The target is a DUF2622 domain-containing protein from Salmonella enterica.

Target sequence: MAKYIVRVELHGADDPEPYEVLHKFMLKYGFLKSLPVDGGDYPLPTAEYYIEHDSFDEISFYAHSSASVATAGIRMGFEILFSELKSVTLETTPPSPPQTIRC

Starting nanobody, numbered sequentially: QVQLVESGGGLVQAGGSLRLSCAASGSKFRPINMGWYRQAPGKQREVVATSLPRGLVDYADSVKGRFTISRDNDKNTVDLQMNNLKPEDTADYYCRALVRLSYTLFEDYWGQGTQVTVSS

Co-folded model of the target and the binder:
């Protein structure tokens, strides 16, 4: 399976309803709103999604289908960016510990 | 080139039923979404029902429970069964198909429309 980040921008969507429709169908197709890294989930920005899938054609169909129905009746279009992840490394610097008390 | 051929419109009394049908031809690619839109005189075109991949459907609130969309992927057809019709359902009804033309190119195609008139 390949790993993808999918970003969708809906043009002309000034209220939240078009993004709510997009989200509904993206989730039904198995897209996630969080990035699972190192056993944790990192929330993705609105209209960014994560999916593991063995067919790019299918996820492209699902994303375009969802965006098309989400923009029905609002005359504006949408843009979709698909990024296949070859590898992901999250490196964080731990926050400096506050005045610590060992337990 | 994709051509959409609609049929099934007409005049019907309130409470009656009609079945609209739309066939997509002229593309070697299966349409992704197929659905129905309508436009009443002096109003903007609005979505009525959409058939999405893997059997998902979406309906406008005003038609839920009265209209049923169905799709035949082998024939590239989409039907709209309209029951319990009301005068406010009077409009031109348009078929829409979203088609993948290439790996990165998607286009919408529209039918010419079929008139539905619901008399009170």
């Amino acid at each position: 399976m390949a790993k993808y980040i999918v970003r969708v921008e809906l043009h002309g969507a000034d209220d939240p309803e078009p993004y709510e429709v997009l989200h509904k169908f993206m989730l039904k197709y198995g897209f996630l709103k969080s990035l699972p890294v190192d056993g944790g989930d990192y929330p993705l920005p609105t209209a960014e999604y994560y999916i593991e899938h063995d067919s790019f054609d299918e996820i492209s169909f699902y994303a375009h289908s969802s965006a098309s129905v989400a923009t029905a009746g609002i005359r504006m279009g949408f843009e979709i960016l698909f990024s296949e992840l070859k590898s992901v490394t999250l490196e964080t610097t731990p926050p400096s510990p506050p005045q610590t008390i060992r337990c | 080139q994709v051509q959409l051929v609609e049929s099934g419109g007409g005049l019907v009394q309130a409470g009656g039923s009609l079945r609209l049908s739309c066939a997509a031809s002229g593309s070697k690619f299966r349409p992704i979404n197929m659905g129905w839109y309508r436009q009443a005189p002096g109003k903007q075109r609005e979505v009525v029902a959409t058939s999405l991949p893997r059997g998902l459907v979406d309906y406008a609130d005003s038609v839920k429970g009265r209209f049923t969309i169905s799709r035949d992927n082998d024939k590239n057809t989409v039907d709209l069964q309209m029951n319990n019709l009301k005068p406010e359902d009077t409009a031109d009804y348009y078929c829409r198909a979203l088609v993948r033309l290439s790996y990165t190119l998607f286009e919408d195609y529209w039918g010419q429309g079929t008139q539905v008139t619901v008399s009170s």

All structures and binding effects here were predicted by computer, not measured in a laboratory.

The first candidate, V57A, shortened a CDR2 valine that only grazed the target's Phe25. Carrying it, the binder was predicted to bind better, and this became the working design. Alanine grazed Phe25 too, so the contacts did not explain the gain.

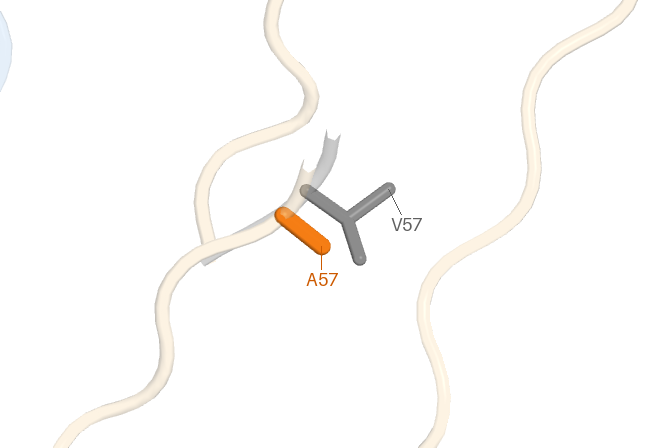
V57A, with the old side chain gray and the new one orange; target residues, blue in these close-ups, are too distant to appear. Only one of the repeated predictions is pictured each time, with dashes for its possible hydrogen bonds; the discussion ignores those that don't recur across predictions.

Next came D58A+Y103T+F106L. In CDR2, Asp58 formed a salt bridge with target Lys24 and touched Phe25 and Val69; in CDR3, Tyr103 and Phe106 met target Phe56 and His64, respectively. Judged against the working design, predicted binding was greatly diminished, with no reliable docking. Shrinking all three side chains may have removed too much contact.

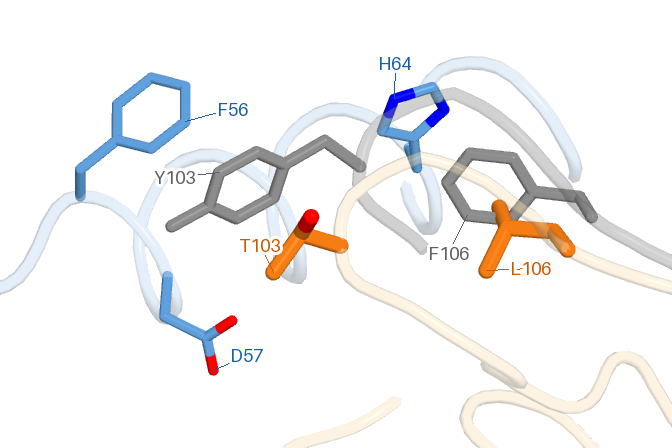
F106L and Y103T overlaid on the earlier pose, near target Phe56, Asp57 and His64.

D58H changed that salt-bridging aspartate alone. It made the nanobody a better predicted binder and was kept. Histidine gave up the bridge but lay against target Val21, Phe25 and Val69, suggesting that a ring suited this hydrophobic patch better than a negative charge.

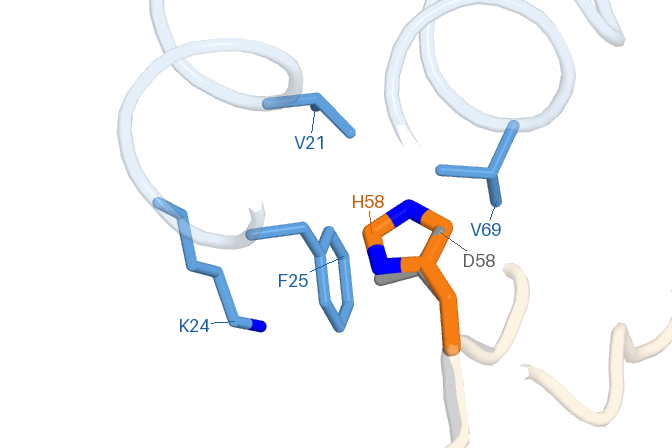
D58H with target Val21, Lys24, Phe25 and Val69.

R30K+L52S+Y103D altered all three loops. CDR1's Arg30 paired with target Asp57 and touched Phe61, CDR2's Leu52 rested on Phe25 and Val69, and Tyr103 met Phe56. The variant lost much of its predicted affinity and had no dependable pose. Putting small polar groups against hydrophobic surfaces was a plausible cause, though no mutation was isolated.

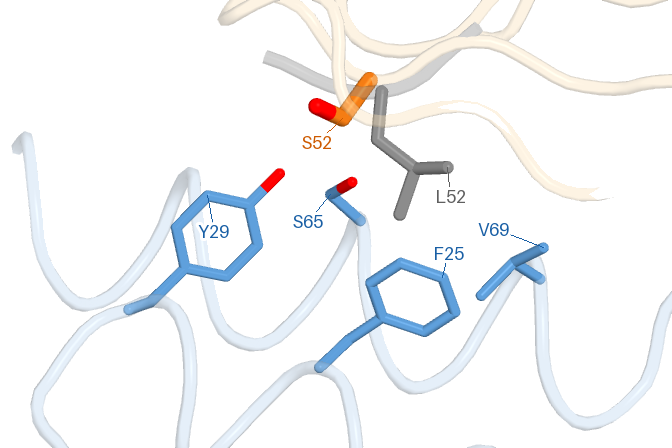
L52S overlaid on the earlier pose, near target Phe25 and Val69.

L52F placed a ring where leucine met target Phe25 and Val69. According to the prediction, the binder became far worse at holding the target. No convincing complex emerged, perhaps because the rigid, bulkier side chain did not fit.

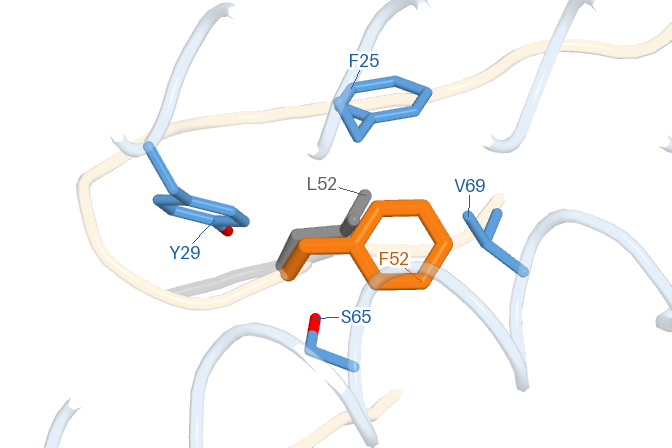
L52F overlaid on the earlier pose, near target Phe25, Tyr29 and Val69.

In N33T+R100K+Y103F, CDR1's Asn33 had hydrogen-bonded to the side chain and backbone of target Ser65, CDR3's Arg100 had paired with Asp57, and Tyr103 had touched Phe56. The predicted consequence was little difference, so the working design stayed. Threonine touched Ser65 without those bonds, while lysine and phenylalanine preserved the salt bridge and ring contact, which may have sufficed.

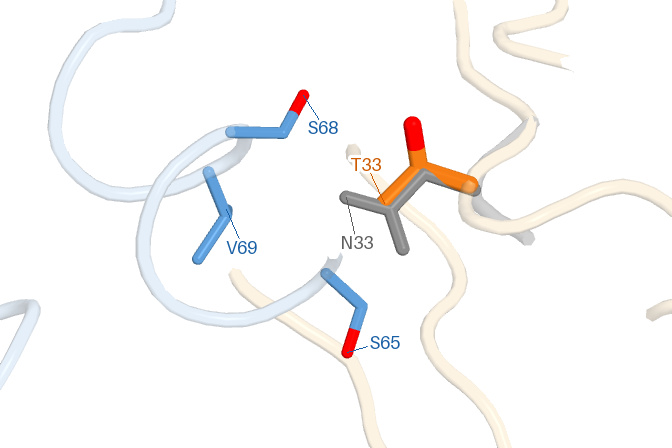
N33T beside target Ser65, Ser68 and Val69.

R30D+L98V+R100K replaced both arginines paired with target Asp57, plus a CDR3 leucine that brushed His64 and Ser68. With these mutations, the binder was expected to bind much as before, and they were not kept. Asp30 made no lasting contact, Val98 remained peripheral, and Lys100 only skimmed target Asp57 and Ser60. Both salt bridges appeared dispensable.

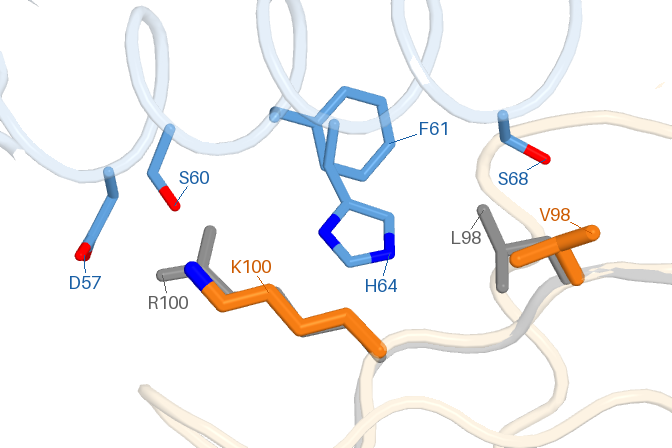
R100K and L98V near target Asp57, Ser60, His64 and Ser68.

N33F+R96L+F106H changed the asparagine bonded to target Ser65, a CDR3 arginine that grazed Ser68, and the ring against His64. Compared with the working design, modelled binding fell sharply, leaving no trustworthy pose. Crowding at position 33 was one possible cause among the three mutations.

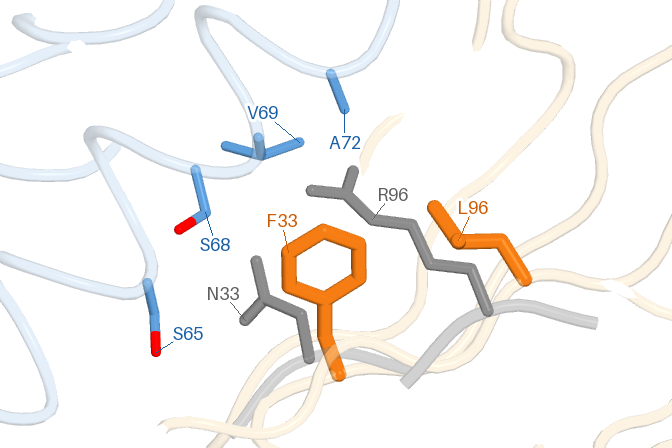
N33F and R96L near target Ser65, Ser68, Val69 and Ala72.

L56I rearranged a CDR2 side chain lying against target Phe25, Lys28 and Tyr29. It made the nanobody a poorer predicted binder. Isoleucine kept those partners, but contacts moved elsewhere: binder Arg96 gained hydrogen bonds to the target backbone, while Ile32 left target Ser65 and Val47 left Ala72. Branching nearer the backbone may have shifted the fit.

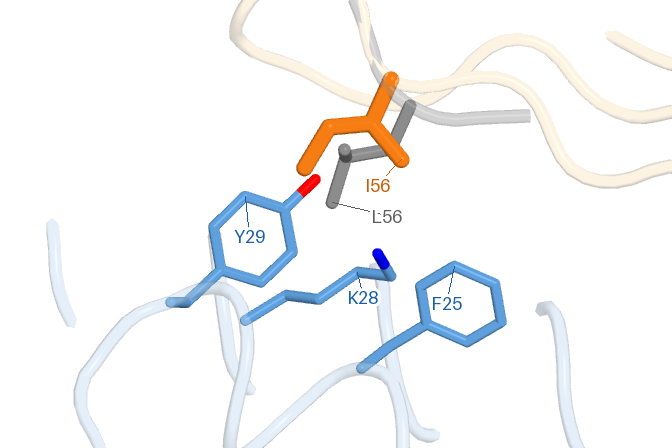
L56I with target Phe25, Lys28 and Tyr29.

N33Y exchanged the asparagine bonded to target Ser65 for a large aromatic residue. The variant suffered a large loss of predicted affinity and could not be placed confidently. Tyrosine was probably too big for this close approach to the helix.

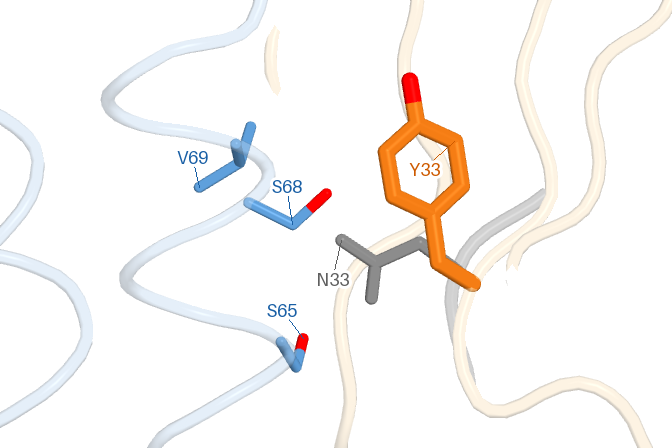
N33Y overlaid on the earlier pose, near target Ser65, Ser68 and Val69.

L98M+L101R+F106Y focused on CDR3, where Leu98 brushed target His64 and Ser68, Leu101 had no consistent partner, and Phe106 lay against His64. By the prediction, the binder held the target better, and this became the working design. Met98 now settled against His64 and Ser68, Tyr106 retained His64, Arg101 stayed unengaged, and Tyr103 additionally reached target Asp57. Fuller packing may have helped, but the credit belonged to the set.

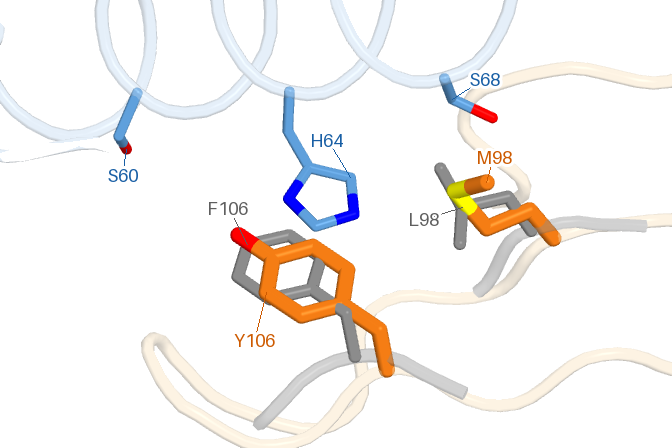
F106Y and L98M near target Ser60, His64 and Ser68.

L52M revisited the leucine on target Phe25 and Val69. Its computed effect was negligible, and leucine stayed. Methionine kept both contacts and added target Tyr29 and Ser65, its flexibility perhaps letting it fit where phenylalanine had not.

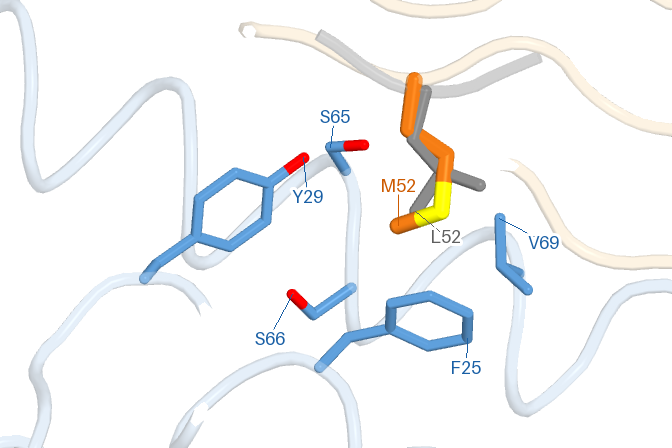
L52M among target Phe25, Tyr29, Ser65 and Val69.

P31I replaced a CDR1 proline at the fringe of target Phe61. Carrying it, the binder was predicted to bind like the working design, which was retained. Isoleucine was equally marginal, apparently leaving little to gain or lose.

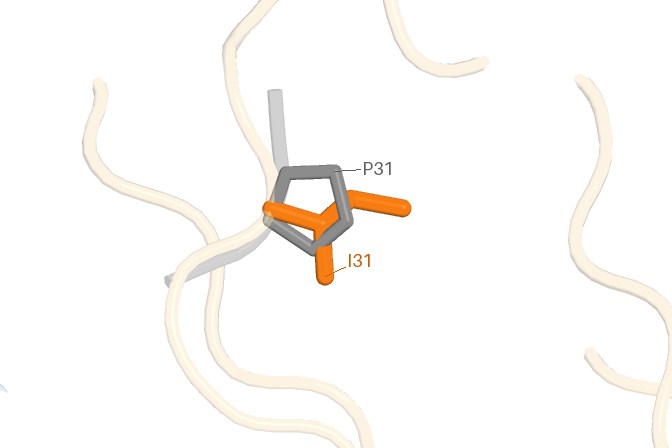
P31I, with no target residue near enough to draw.

I32L+A57T+H58E changed CDR1's Ile32, which touched target Phe61, His64 and Ser65, along with the alanine grazing Phe25 and the histidine on Val21, Phe25 and Val69. Against the working design, predicted binding was far weaker, with no credible pose. Returning a charge to the hydrophobic patch might have contributed, although the mutations could not be separated.

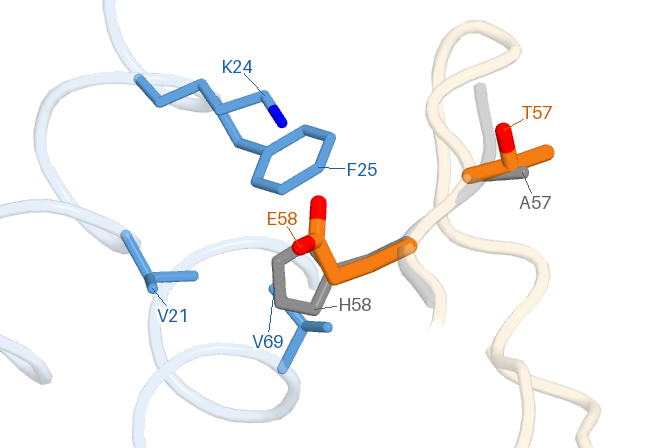
H58E and A57T overlaid on the earlier pose, near target Val21, Lys24, Phe25 and Val69.

N33Y was then tried with the revised CDR3, again replacing the asparagine bonded to target Ser65. It made the nanobody a poorer predicted binder, though less drastically than before. Tyrosine lost both bonds and touched target Ser68, which binder Met98 vacated. New hydrogen bonds from binder Ile32 and Tyr37 apparently did not compensate.

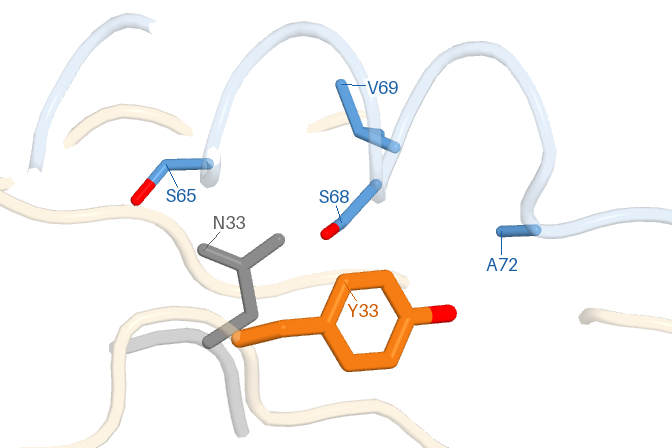
N33Y near target Ser65, Ser68, Val69 and Ala72.

L56E put an acid in place of the leucine against target Phe25, Lys28 and Tyr29. The variant lost predicted affinity. Glutamate hydrogen-bonded to Tyr29 but left Lys28, and binder Pro53 lost its packing and backbone bond with Tyr29. As with isoleucine, disturbing the surrounding fit seemed costly.

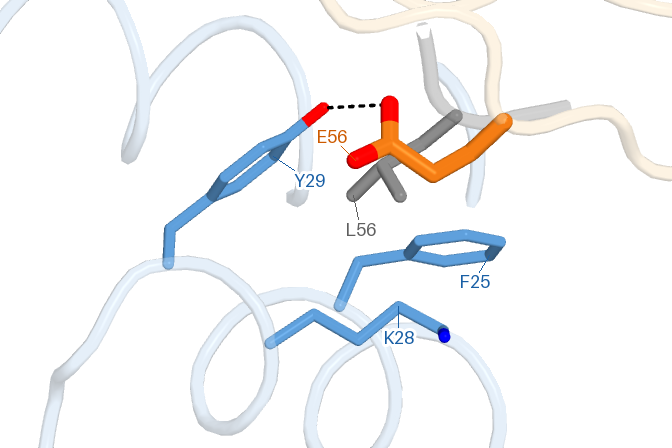
L56E with target Phe25, Lys28 and Tyr29.

L52Q made the side chain on target Phe25 and Val69 polar. In the model, the binder held the target less well. Glutamine kept both contacts and hydrogen-bonded to target Ser65, but that probably did not repay the cost of burying an amide against hydrophobic residues.

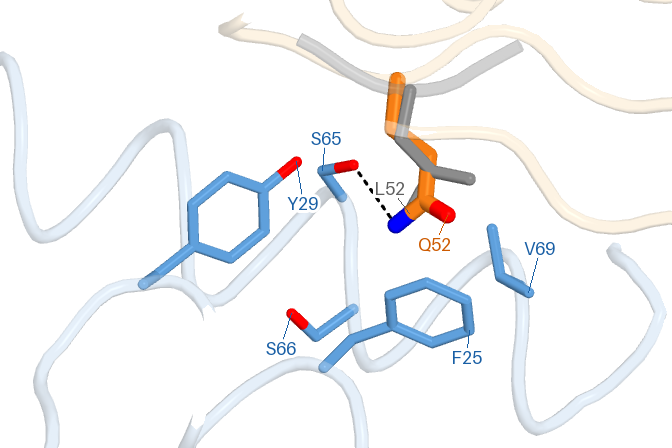
L52Q among target Phe25, Tyr29, Ser65 and Val69.

R54G removed a CDR2 side chain from a position that bonded to the backbone of target Lys28 and touched Tyr62. Predicted binding hardly changed, and the working design stood. Glycine made no persistent contact and binder Pro53 stopped packing against target Tyr29, suggesting that these contacts contributed little.

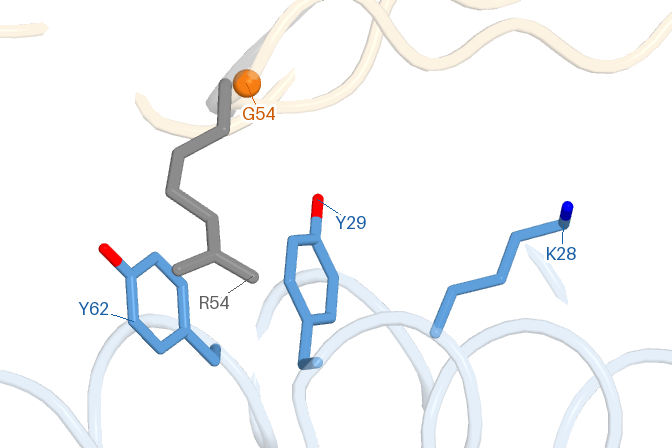
R54G near target Lys28, Tyr29 and Tyr62.

The best design carried V57A+D58H+L98M+L101R+F106Y. It had a confidently modelled interface and was predicted to bind far better than the starting nanobody.

Final sequence: QVQLVESGGGLVQAGGSLRLSCAASGSKFRPINMGWYRQAPGKQREVVATSLPRGLAHYADSVKGRFTISRDNDKNTVDLQMNNLKPEDTADYYCRAMVRRSYTLYEDYWGQGTQVTVSS

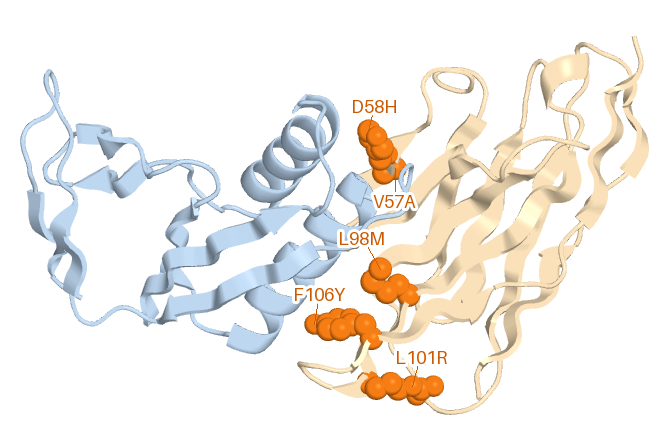
The final complex, with the target pale blue, the binder pale orange and mutated side chains as orange spheres.

The predictions favored close-fitting, largely hydrophobic coverage of the target's helices. Around target Val21, Phe25, Tyr29 and Val69, that meant leucine or methionine at binder position 52, leucine at 56 and histidine at 58, with alanine next door at 57. Against target Ser65, they favored a compact residue at 33: asparagine or, in combination, threonine. Beside it, Ile32 covered target Phe61 and His64. In CDR3, the preferred arrangement placed Met98 and Tyr106 on target His64 and an aromatic residue at 103 on Phe56.

The salt bridges and the binder's Arg54 appeared to matter less. The changes to avoid, by these predictions, were large rings at 33 or 52, polar residues at 52, and isoleucine or glutamate at 56. An extra hydrogen bond did not make up for a poorer fit.